Biochemist: What is the target, and where does the binder sit?

Structural biologist: It is ferrous iron transport protein A from the Bacteroidota/Chlorobiota group. A helical miniprotein covers some of its strands, adjoining loops and part of a helix. The structures are models, so every effect on binding is a prediction.

Biochemist: Here is the target: MTIPLQMAQTGRMYKVVTVSGTDVQAQRIRELGVVLGAELIVLRRHPFGGPLEIQLATRKIGIRLGSVHVVVEPVAENPEPLQGSVH

And the starting binder: MTLEELIKYGDKPVAEKIVKIFEEKGESYESLLEFDGYNPEEIKRLYKEKGEKALEILYKDVVEMAEDKDLLAPALIQAAIIRMVEKELKQ

Co-folded model of the target and the binder:
């Protein structure tokens, strides 16, 4: 299920599906690494339209989306299969 | 002196140094490019709506941000932005 990044649950891993927009902020968001297929965690939402604090790979960034639309989907929990048997 | 006290009282050398970096040199902008600041016009608008409570919420947010050592520099920059707007609002 895809949702806007603004609706993402904090602390949960998501994968970027789209980054919409052609303005300077959209370009900056993509340059920071928020692109199709990138995995991220929203750490905090700063108040009053402040930046989203995001863990992206090994670094933390802060972005204000403005009119930029970022759509994400949850990374499904990948339970460790019992293949290879640990009985 | 704690970071919270420094942020609350404004005109401390740290806040002035950060503002000076923003205004004069442009050096070390890479950390600023990785972290968007509060919009000064948004802060002014919220102050008109909520008064001192807007500033209290913003300063508390910055103090919490600064507890993460990876975010100390962005937190100081946010504090400087808030302090600059606060000084303008209270002239």
């Amino acid at each position: 299920m895809t949702i806007p990044l603004q609706m993402a649950q904090t602390g949960r891993m998501y994968k970027v599906v789209t980054v919409s927009g052609t303005d300077v902020q959209a370009q900056r968001i993509r340059e920071l690494g928020v692109v199709l297929g990138a995995e991220l965690i929203v750490l905090r939402r700063h108040p009053f339209g402040g930046p989203l604090e995001i863990q992206l790979a090994t670094r933390k960034i802060g972005i204000r989306l403005g009119s930029v639309h970022v759509v994400v989907e949850p990374v499904a929990e990948n339970p460790e299969p019992l293949q290879g048997s640990v009985h | 002196m704690t970071l919270e006290e420094l942020i609350k009282y404004g005109d401390k050398p740290v806040a002035e140094k950060i503002v000076k970096i923003f205004e004069e040199k442009g050096e070390s902008y890479e950390s600023l490019l990785e972290f968007d600041g509060y919009n000064p016009e948004e802060i002014k608008r919220l102050y008109k709506e909520k008064g001192e409570k807007a500033l209290e919420i913003l300063y508390k947010d910055v103090v919490e941000m600064a507890e993460d050592k990876d975010l100390l520099a962005p937190a100081l920059i946010q504090a400087a932005i808030i302090r600059m707007v606060e000084k303008e609002l209270k002239q």

Binder E64, in helix 5, forms a salt bridge with target R44. What happens to binding with E64K?

Structural biologist: Predicted binding improves greatly, making this the working design. K64 lies against R44 despite their like charges, so that contact hardly explains it. Among other shifts, binder F35 reaches target H46 and binder Y38 hydrogen-bonds to target P47's backbone, which may contribute.

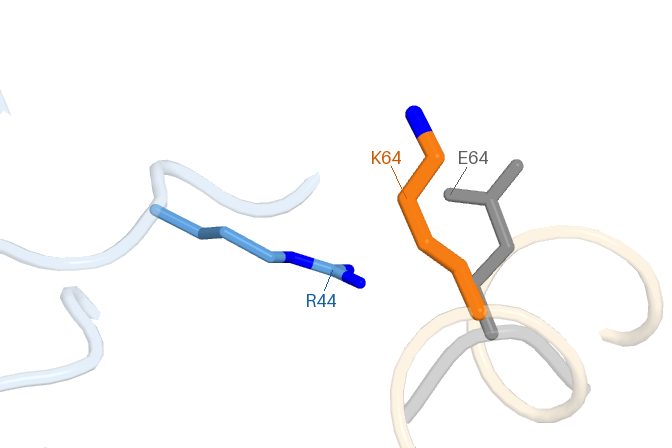
E64K beside target R44, with the old side chain gray, the new one orange and target residues blue. These views use one predicted model apiece and draw its polar contacts as dashes; the text follows the consensus of the predictions, so the two can differ.

Biochemist: Binder Y38 makes that hydrogen bond from a loop and touches target G50 and P51. Would Y38R impair recognition?

Structural biologist: Yes, severely in the prediction. No reliable bound arrangement emerges. Flexible, charged arginine probably cannot replace a flat ring against this glycine and proline surface.

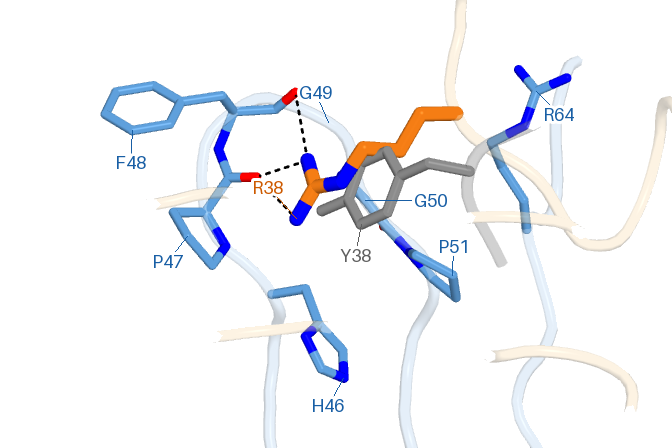
Y38R with target residues H46 through P51 and R64.

Biochemist: In the same loop, binder F35 contacts target H46, P51 and G62. Would F35S compromise the hold?

Structural biologist: Yes, the predicted hold is far weaker, and the binder's placement becomes uncertain. Small, polar serine presumably leaves the ring's space unfilled.

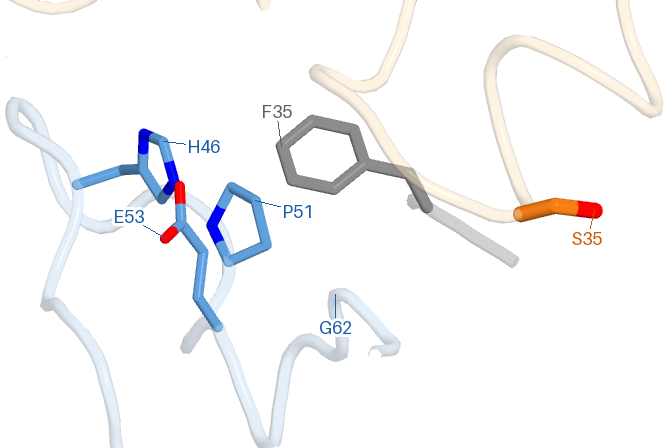
F35S overlaid on the earlier design's pose, with target H46, P51, E53 and G62.

Biochemist: The binder's own L32, in helix 3, only grazes target K60. Is L32A worth pursuing?

Structural biologist: No, it is predicted to bind much worse. A32 makes no lasting target contact, while binder F35 loses target H46 and binder Y38 loses its hydrogen bond. The leucine may support that loop from within the binder.

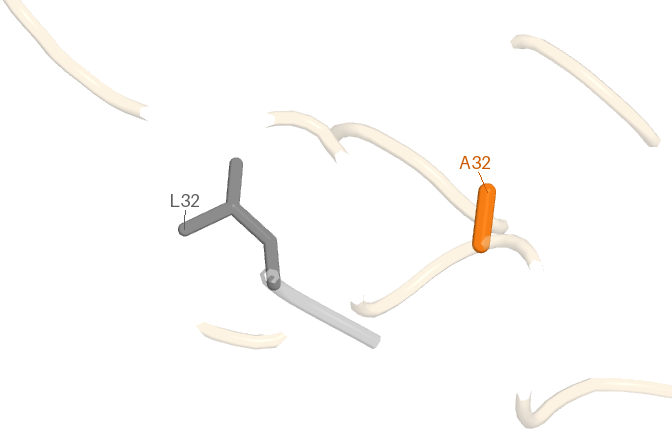
L32A with the old binder overlaid on the new pose and no target residue near enough to draw.

Biochemist: Binder loop residue N39 has no persistent target contact. True or false: N39E binds less well than the working design.

Structural biologist: False, it is predicted to bind better, and joins E64K in the working design. E39 has no persistent contact either, and binder D36 loses a backbone hydrogen bond to target R64. The contacts leave the gain unexplained.

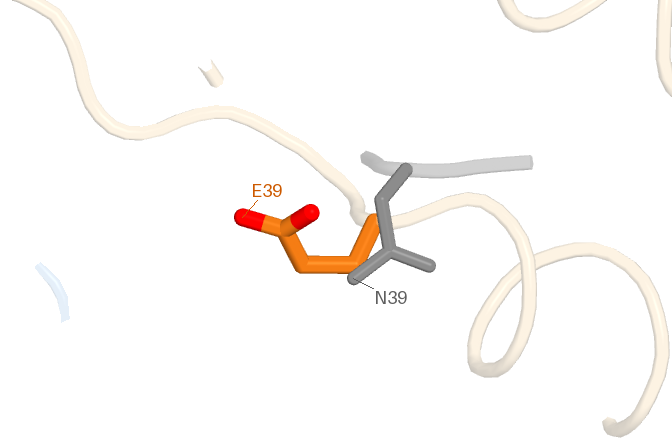
N39E, with no target residue near enough to draw.

Biochemist: Binder E34, in helix 3, touches target L32, forms a salt bridge with target R59 and hydrogen-bonds backbone to backbone with target G62. What does E34W do?

Structural biologist: Predicted binding is roughly unchanged, so E34 stays. Tryptophan keeps those contacts except for the salt bridge, suggesting the charge is dispensable.

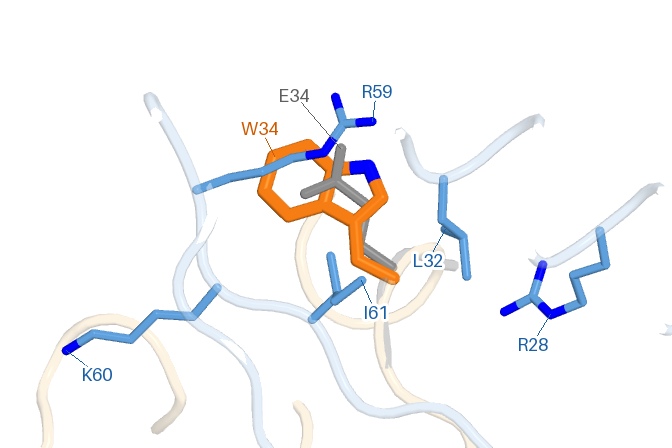
E34W with target R28, L32, R59, K60 and I61.

Biochemist: Binder I57, in helix 5, rests against target P47 and F48. Suppose I say I57V impairs recognition. True?

Structural biologist: Not true; modeled recognition stays steady, and we keep I57. Valine still reaches both residues, so a slightly smaller branched hydrocarbon seems sufficient.

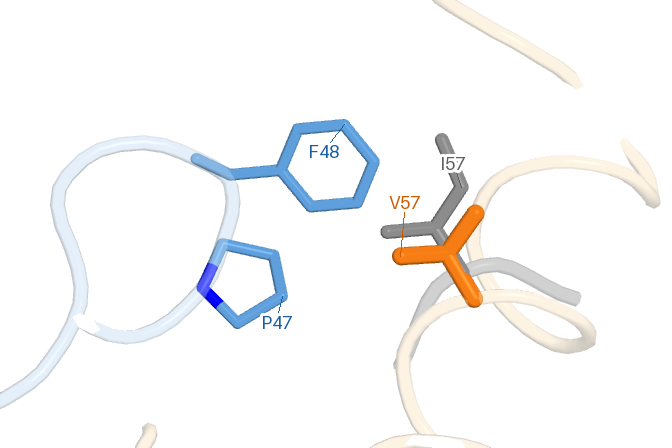
I57V beside target P47 and F48.

Biochemist: Binder loop residue D70 lies against target K60 in a salt bridge. Is D70G likely to loosen the hold?

Structural biologist: Yes, by a large predicted margin. Glycine scarcely reaches K60, binder E34 loses its salt bridge, and binder F35 loses target E53 and I61. Removing the charge and making the loop more flexible could both contribute.

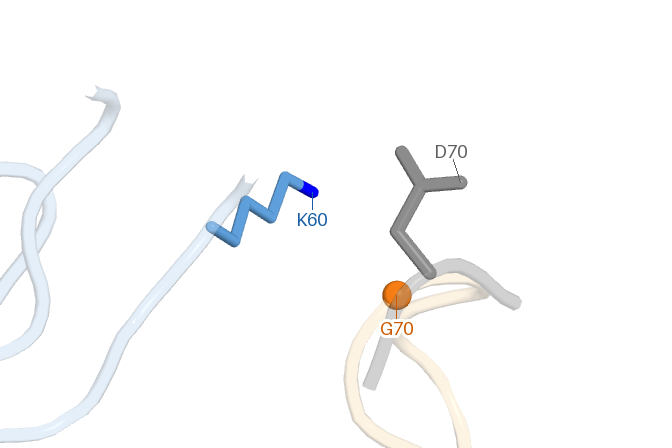
D70G beside target K60.

Biochemist: In the working design, binder F35 touches target H46, P51, E53, I61 and G62. Is F35I worth pursuing?

Structural biologist: No, computed binding is far worse. Isoleucine merely brushes G62, and binder E34 loses its backbone bond to that residue. Being hydrophobic is apparently not enough without the ring's shape and reach.

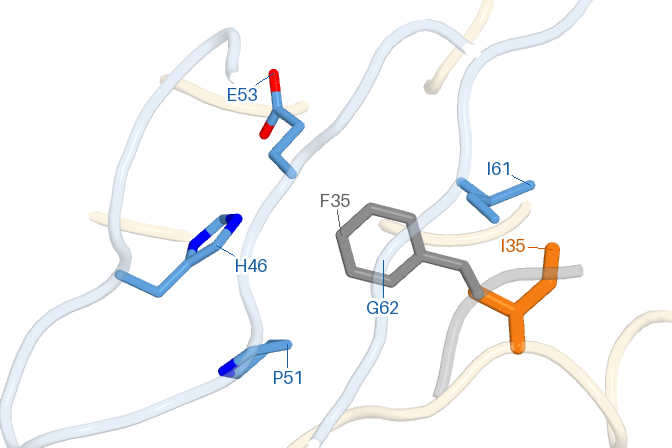
F35I with target H46, P51, E53, I61 and G62.

Biochemist: Binder E34's side chain meets target L32 and R59. True or false: E34A binds less well than the working design.

Structural biologist: False, it is predicted to bind about as well, and is not adopted. Alanine loses both contacts but retains the backbone bond to target G62, which may be what matters here.

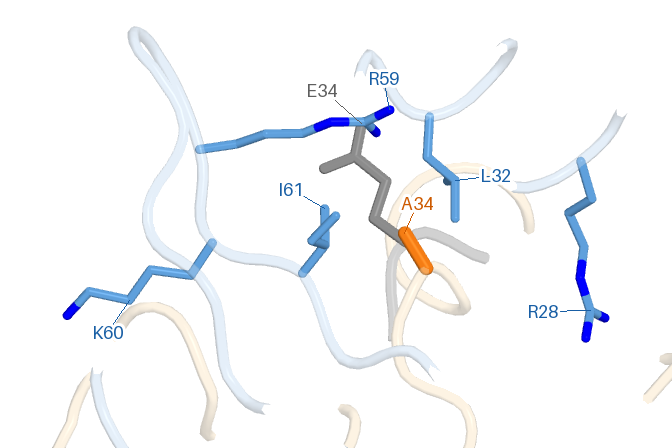
E34A with target R28, L32, R59, K60 and I61.

Biochemist: What happens with F35A, replacing the binder ring that spans target H46, P51 and I61?

Structural biologist: Predicted binding gets much weaker, with no dependable docking position. A methyl group presumably cannot bridge those residues.

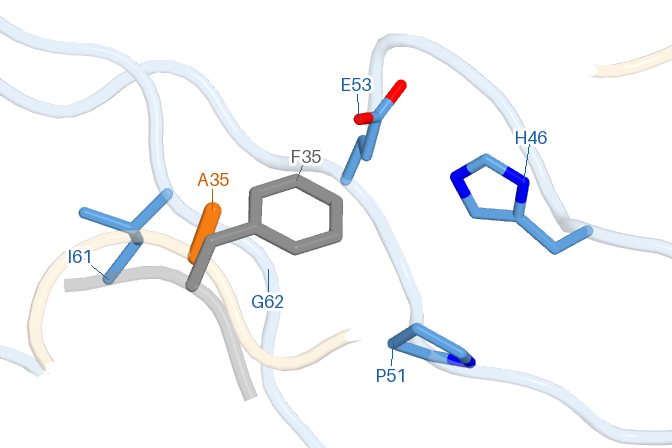
F35A with target H46, P51, E53, I61 and G62.

Biochemist: Binder M65, in helix 5, leans on target H46. My claim is that M65W impairs recognition. True?

Structural biologist: True, and the predicted loss is large. The model cannot place the binder with confidence. Rigid, bulky tryptophan may not fit where flexible methionine does.

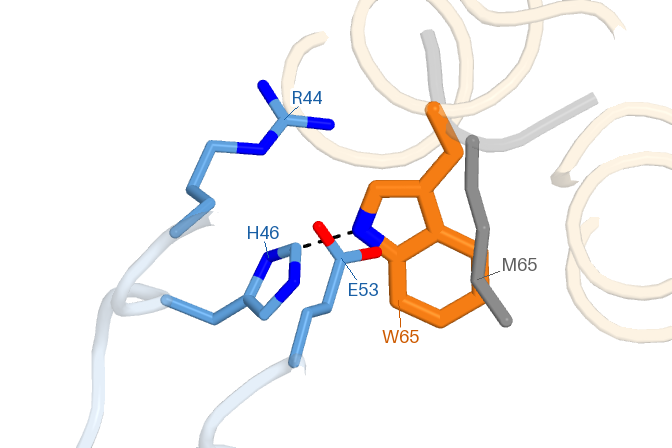
M65W with target R44, H46 and E53.

Biochemist: Would I57H, at the binder's contact with target P47 and F48, compromise the hold?

Structural biologist: Yes, the computed hold weakens sharply. Histidine keeps F48 but loses P47, whereas valine keeps both. A polar ring probably suits this nonpolar patch poorly.

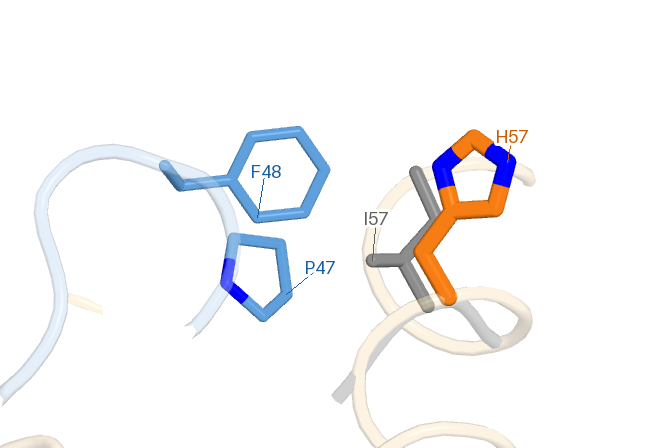
I57H beside target P47 and F48.

Biochemist: Is E34Q worth pursuing, at the binder glutamate paired with target R59?

Structural biologist: Not for binding, which is predicted to stay about level. Glutamine still touches target L32 and R59 and keeps the backbone bond, so the salt bridge again looks expendable.

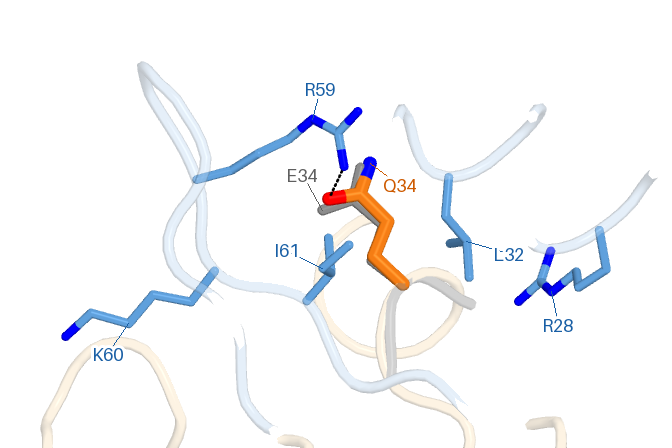
E34Q with target R28, L32, R59, K60 and I61.

Biochemist: Consider binder F35 again, between target H46, P51, E53, I61 and G62. True or false: F35V binds less well than the working design.

Structural biologist: True, far less well in the prediction. Valine retains only I61. Like the other replacements, it seems unable to fill the ring's place.

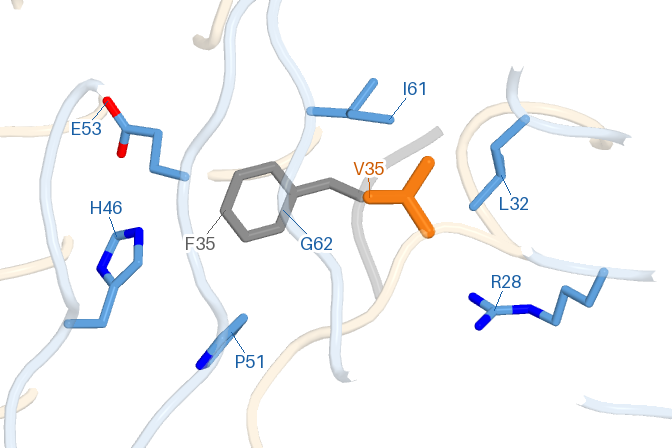
F35V with target R28, L32, H46, P51, E53, I61 and G62.

Biochemist: And what happens with E34L, where the binder meets target L32, R59 and G62?

Structural biologist: Little; expected binding is about the same, so E34 stays. Leucine preserves everything but the salt bridge, and its greasier surface brings no evident benefit.

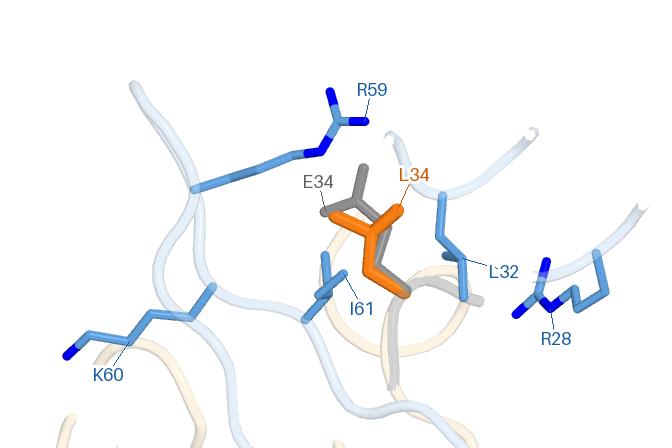
E34L with target R28, L32, R59, K60 and I61.

Biochemist: Binder L33, in helix 3, hydrogen-bonds through its backbone to target R28. L33G would impair recognition: true?

Structural biologist: Not true; predicted recognition holds steady, and L33 is retained. Glycine makes the same bond, which needs no side chain.

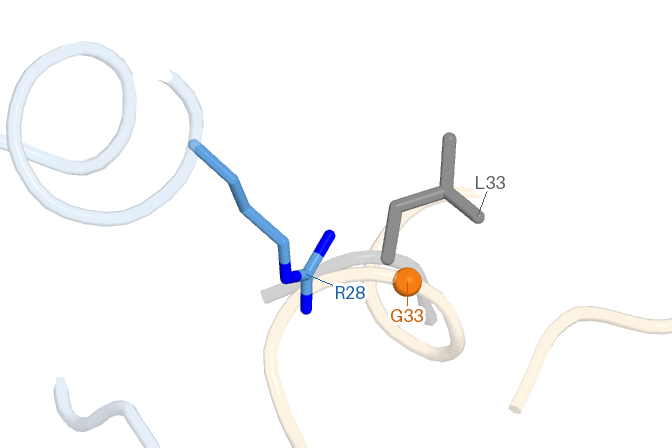
L33G beside target R28.

Biochemist: Which design is best overall?

Structural biologist: The one carrying E64K and N39E, predicted to bind far better than the start, with a confidently modeled interface: MTLEELIKYGDKPVAEKIVKIFEEKGESYESLLEFDGYEPEEIKRLYKEKGEKALEILYKDVVKMAEDKDLLAPALIQAAIIRMVEKELKQ

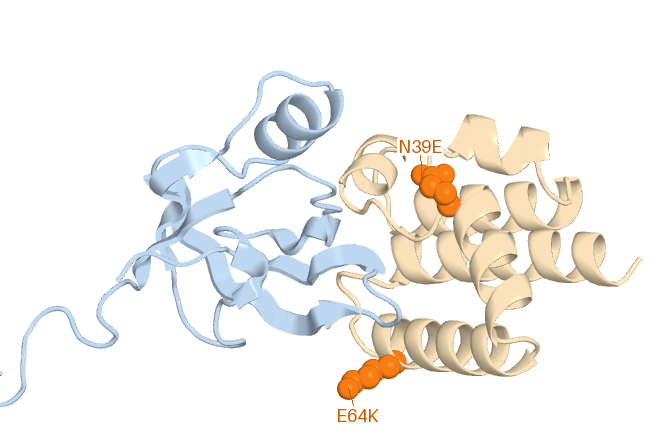
The final complex, target pale blue and binder pale orange, with changed side chains as orange spheres.

Biochemist: So what does this target want from a binder?

Structural biologist: The predictions favor aromatic rings in the binder's central loop: F35 across target H46, P51 and I61, and Y38 against the target's P47 to P51 stretch. They favor a branched hydrocarbon at binder 57 for target P47 and F48, methionine at 65 beside target H46, and aspartate at 70 for target K60. Binder L32 is worth keeping, and K64 and E39 are preferred, though their own contacts do not show why.

Binder positions 33 and 34 make backbone bonds and tolerate the changes tried. Binder D36 and D61 form salt bridges with target R28 and R44 respectively, but their importance is untested. Avoid small or aliphatic replacements at binder 35, alanine at 32, arginine at 38, histidine at 57, tryptophan at 65 and glycine at 70.